# Minibinder variants against NrdR

The target is the transcriptional repressor NrdR.

Target sequence: MKCPFCGAEETKVTDSRDSSEAFEIRRRRECEKCQKRFTTYERIESHPLVVIKKDGRREGFSVEKLMSGIVKSCQKREVSVEKMEEAGREIESSLRNEDKSEIPSGVIGELVAKKLKRLDKVAYIRFASIYKDFEDVTDFEREIKLIKR

Starting binder: DDNLEWEDLSPEKKAEYKKIQKKIYNDMRDKIFELLDKNDKFDEDKILKIIKDSIAKARKEYGEKLADQAIKKTGFYKIAYLFMLIIKIFLNR

Here is the predicted structure of the unmutated complex.
């Protein structure tokens, strides 16, 4: 790998450690010419996912936005950060294992709802009341039918 | 206006009533979650009091006639009932 400071073609790895459950490798590197040290991260390249909103708008899938929704739903609940992050990783993995590059936002919402239902009942209700757009009677009736199934 | 069905209301009147209904719903929802964050048992009496208080707050802010029309025309009482039912189903009851 080329040195970011002097442009030398030769750098060496002095330390390697797995991070984030071995999906990312952190490497400490040293330039053999200028001896400056730097850190690189090695990740699997991921393809873009597009979220199709209810109104037809398209936006890029964001792990940060997904995690923000999970964290907000679990606010003031006794749900560990580790469990929230695991839920987010499992949802992202599920979406990326599909043969599709475009995903309806409703599919993401159902995946989040399933995870929250197992993590904390109040967090699930909070998510449903805010992010499932419960603004009229029909929305509430639909959710009750899904719950009673 | 007071006798009109939802479908016959002007777009401006619909927007006015929905704005008020949304304020009542958001106030109710926030207070219910404050309650549930302290104790995740279903307490019908406390939730009914929160609903009543949220309606009273809207009556003070918008006046009784306008708030009550918004509640009636948007079906807020049914919305509040169904939200309470969802909470009941998911809590230890």

All structures here are modeled, and the effects on binding are estimates that no experiment has tested.

## F33→Y

Q: Would the F33→Y variant be preferred over the starting design, our first reference, for engaging NrdR?

A: No, the reference is predicted to bind better. F33, in binder helix 1, rests against target V122, I125, R126 and S129. With tyrosine, the complex cannot be modeled reliably. The added hydroxyl may be hard to accommodate on this largely nonpolar patch.

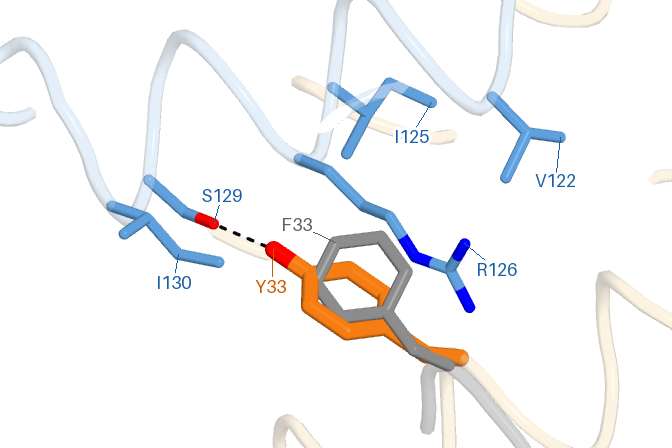
F33→Y, with the old side chain in gray, the new one in orange, and target V122, I125, R126, S129 and I130 in blue. The close-ups each come from a single predicted structure, whose polar contacts are dashed; the text counts only contacts that most of the models share.

## D37→Q

Q: Does D37→Q damage the interface?

A: Yes, binding is expected to suffer. D37, in helix 1, touches target K76 and forms salt bridges with R77 and R126. The variant has no dependable bound arrangement, plausibly because neutral glutamine cannot balance the two arginines' charge.

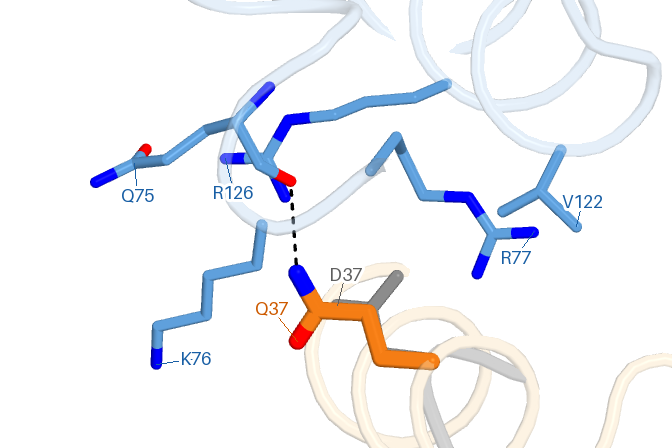
D37→Q near target K76, R77 and R126.

## N92→Y

Q: Does N92→Y reduce how well the binder holds the target?

A: No, the predicted hold is about the same, and the reference stays. Neither residue makes a lasting target contact from this helix 4 position. Elsewhere, binder L36 loses its backbone hydrogen bond to target R77 at no evident cost.

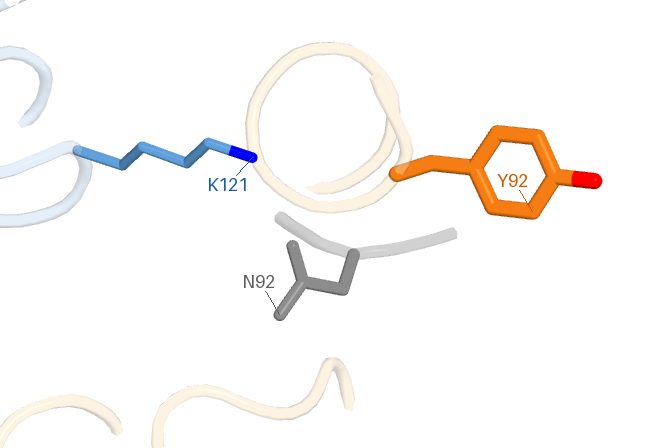
N92→Y near target K121.

## L91→M

Q: Would the L91→M variant be preferred over the reference?

A: No, neither is predicted to bind better, so leucine stays. L91, in helix 4, only grazes target K121, V122 and I125. Methionine, similarly nonpolar but more flexible, settles against V122 without a clear benefit.

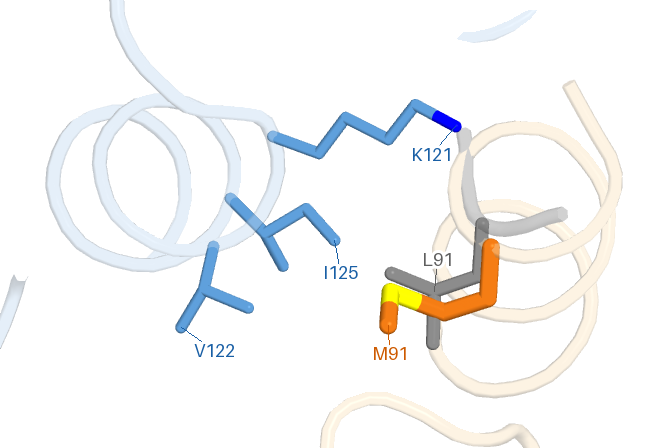
L91→M beside target K121, V122 and I125.

## L66→A

Q: Does L66→A harm the interface?

A: No, predicted binding holds, and the reference is unchanged. Neither side chain engages the target consistently from helix 3. Binder Q21 gains a hydrogen bond to the backbone of target E135, and binder K22 packs against that glutamate, but these indirect shifts bring no advantage.

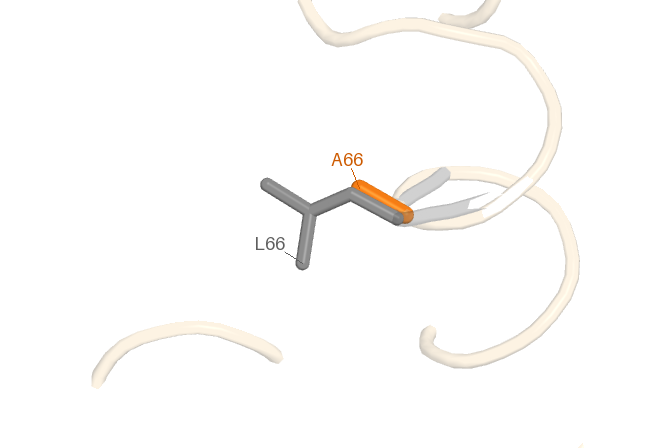
L66→A, with no target residue close enough to draw.

## L91→H

Q: Does L91→H loosen the binder's hold?

A: Yes, the modeled hold is reduced. Leucine's light contact with target K121, V122 and I125 gives way to an uncertain binding arrangement. Since methionine is tolerated here, histidine's polarity or rigid ring may be the problem.

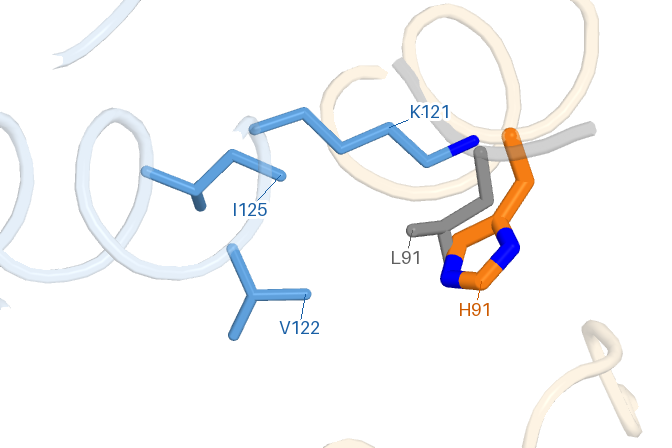
L91→H beside target K121, V122 and I125.

## L36→Y

Q: Would the L36→Y variant be favored for engaging NrdR?

A: No, the reference is computed to bind better. L36, in helix 1, lies against target V122 and hydrogen-bonds through its backbone to R77. The variant cannot be placed on the target with confidence, perhaps because an aromatic ring needs more room than this site offers.

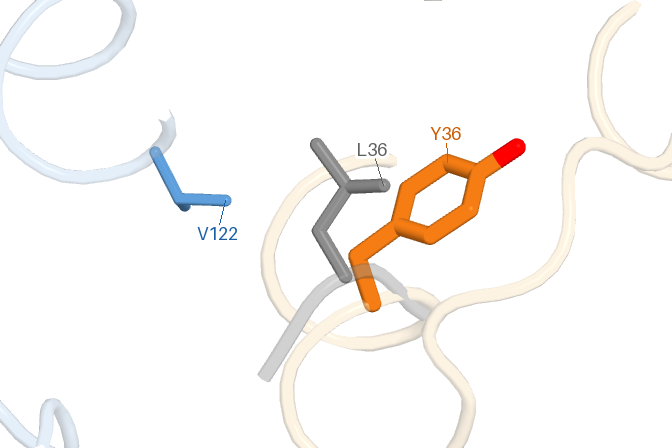
L36→Y beside target V122.

## F90→V

Q: Does F90→V damage the interface?

A: No, it greatly benefits predicted binding, and this variant becomes the reference. F90, in helix 4, contacts target K117, Y124, I125 and I147. Valine keeps the last three and trades K117 for K121. Binder F83 now reaches target I125 and binder R93 reaches I147, although binder L36 loses its backbone bond to R77. The smaller hydrophobic side chain may let the helix sit more snugly.

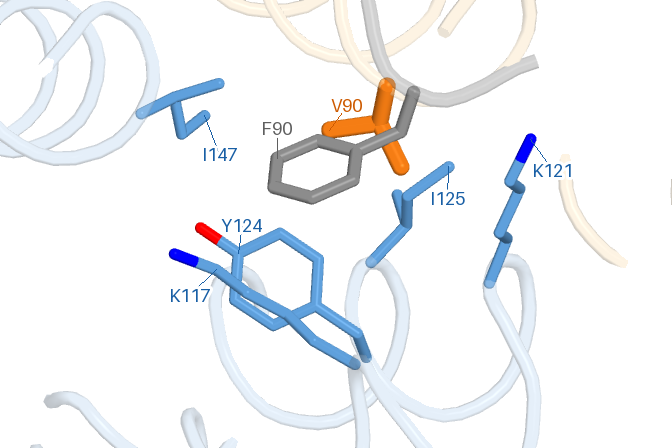
F90→V among target K117, K121, Y124, I125 and I147.

## R93→Q

Q: Does R93→Q weaken the hold on NrdR?

A: No, the predicted hold becomes firmer, and the mutation joins V90 in the reference. At the binder's C-terminus, both residues hydrogen-bond through their backbone to target K121 and also bond to the backbone of I147. Glutamine loses the packing against I147, so the contacts do not explain the gain. Removing a positive charge near the target's lysines may help.

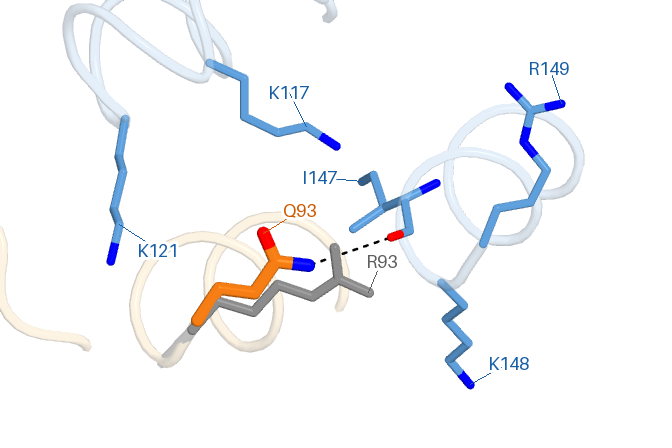
R93→Q near target K117, K121, I147, K148 and R149.

## D40→P

Q: Would the D40→P variant be preferred over the reference?

A: No, they are expected to bind about equally, so D40 stays. This loop aspartate forms a salt bridge with target R77, whereas proline only brushes R77 and V122. The bridge seems dispensable, possibly because binder D37 also pairs with that arginine.

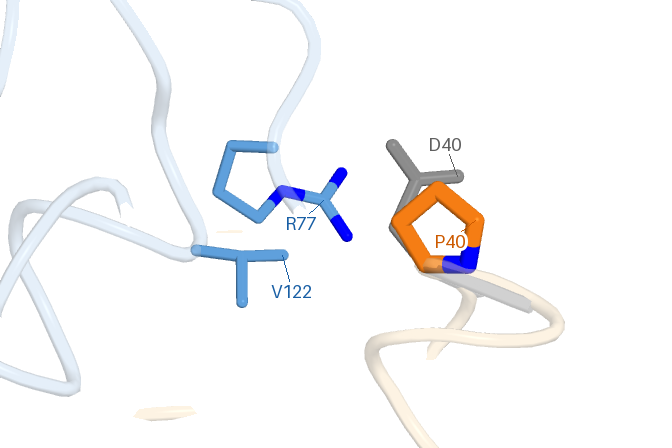
D40→P near target R77 and V122.

## F83→Y

Q: Does F83→Y impair the interface?

A: No, modeled binding holds, and F83 is retained. From helix 4, both rings contact target S129 and F140. Tyrosine adds a hydrogen bond to S129 but loses I125. Meanwhile, binder F33 trades target V122 for I130, and binder L36 gains contact with I125 and recovers its backbone bond to R77. These changes appear to cancel out.

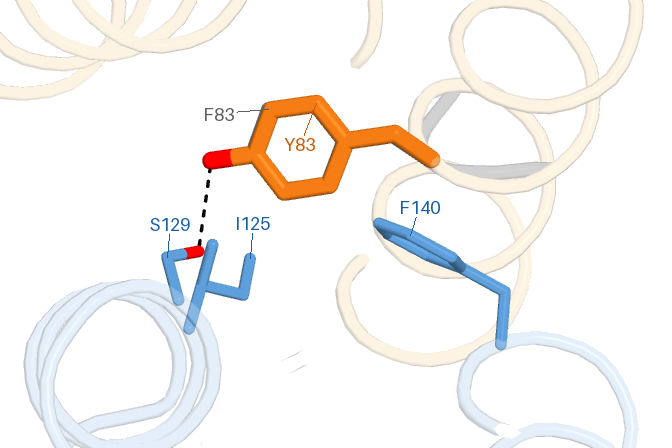
F83→Y beside target I125, S129 and F140.

## F33→I

Q: Does F33→I reduce the binder's grip?

A: No, the computed grip is firmer, and the mutation is carried forward with V90 and Q93. In the reference, F33 touches target V122, I125 and R126, whereas isoleucine touches R126 and I130. Binder L36 gains target I125, and binder I89 gains K148. Given the tyrosine result, a compact nonpolar side chain seems to suit this site.

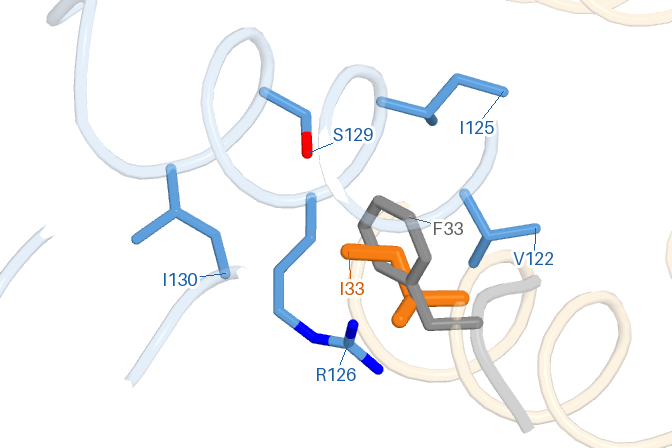
F33→I among target V122, I125, R126 and I130.

## L36→W

Q: Would the L36→W variant engage NrdR better than the reference?

A: No, the reference is predicted to bind far better. Tryptophan keeps leucine's contacts with target V122 and I125 and adds a backbone hydrogen bond to R77. However, binder D37 loses its salt bridge to R77, and binder I33 loses target I130. As with tyrosine here, bulk is the likely problem.

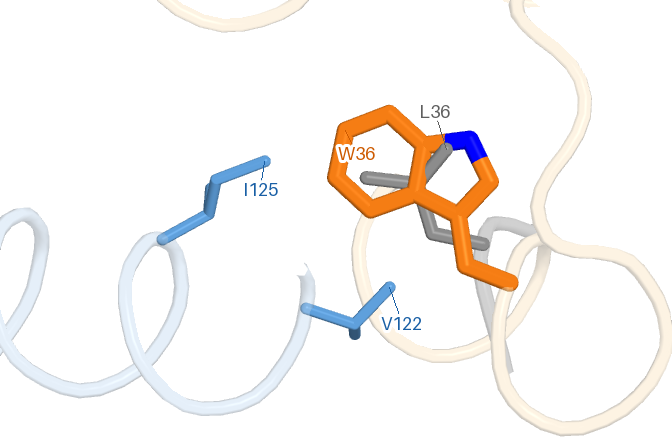
L36→W beside target V122 and I125.

## Y25→E

Q: Does Y25→E damage the interface?

A: Yes, predicted binding suffers greatly. Y25, in helix 1, hydrogen-bonds to the backbone of target S129 and leans on F140. Glutamate keeps no stable contact, and binder I33 shifts from target I130 to I125. A shorter, charged side chain probably cannot replace either the ring's packing or the hydroxyl's bond.

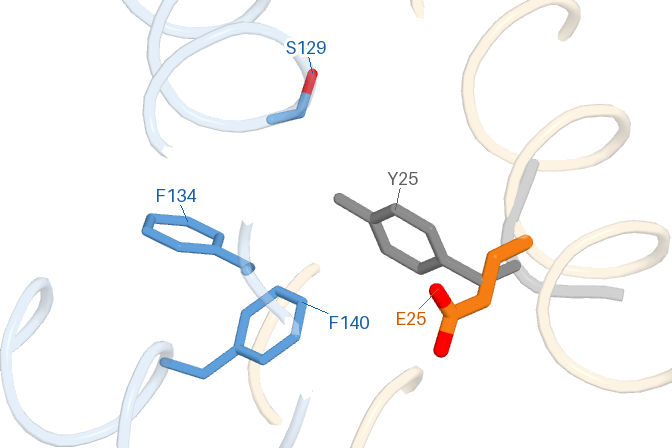
Y25→E near target S129, F134 and F140.

## R29→Y

Q: Does R29→Y lessen the hold on the target?

A: Yes, the expected hold is reduced. Both residues lie against target S129 and I130 from helix 1. With tyrosine, however, binder Y25 loses its bond to S129, while binder I33 and L36 lose target I130 and I125, respectively. A rigid ring may disturb a fit that flexible arginine allows.

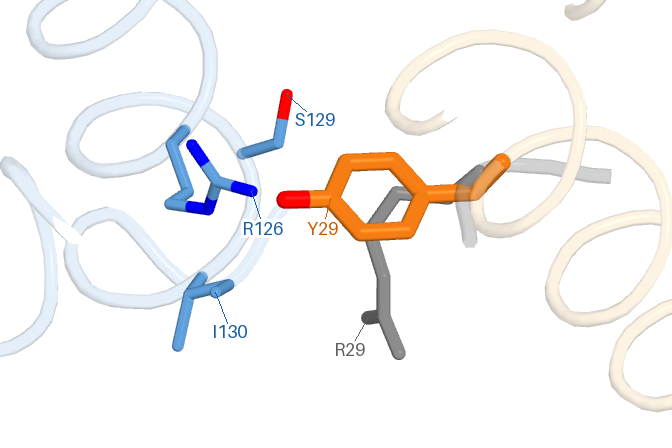
R29→Y beside target R126, S129 and I130.

## What NrdR wants from a binder

The best design combines F90→V, R93→Q and F33→I and is predicted to bind far better than the start.

Final sequence: DDNLEWEDLSPEKKAEYKKIQKKIYNDMRDKIIELLDKNDKFDEDKILKIIKDSIAKARKEYGEKLADQAIKKTGFYKIAYLFMLIIKIVLNQ

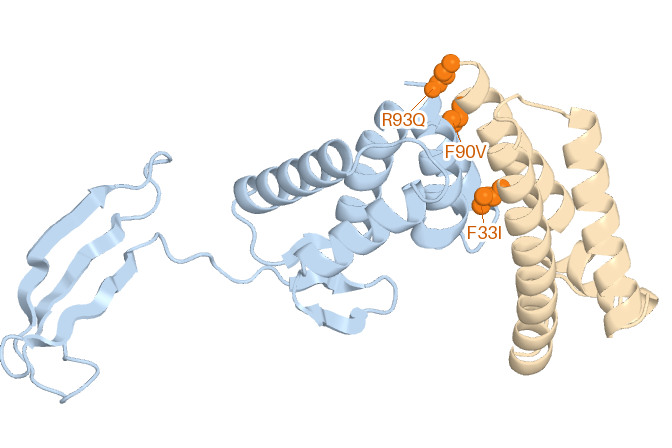
The final complex, with NrdR pale blue, the binder pale orange and the mutated side chains as orange spheres.

The predictions favor an interface carried by two binder helices. In helix 1, they favor a hydrogen-bonding aromatic at 25, flexible arginine at 29, aliphatic side chains at 33 and 36, and an acid at 37 to pair with target R77 and R126.

In helix 4, binder I79, L82, F83, I86 and I87 cover a nonpolar surface around target I125, F140 and I144, though of these only F83 is varied here. The models prefer a small hydrophobic residue at binder position 90, a nonpolar one at 91, and glutamine over arginine at the terminus.

The binder changes they disfavor are aromatic bulk at 29, 33, 36 or 90, histidine at 91, glutamate at 25, and loss of the negative charge at 37.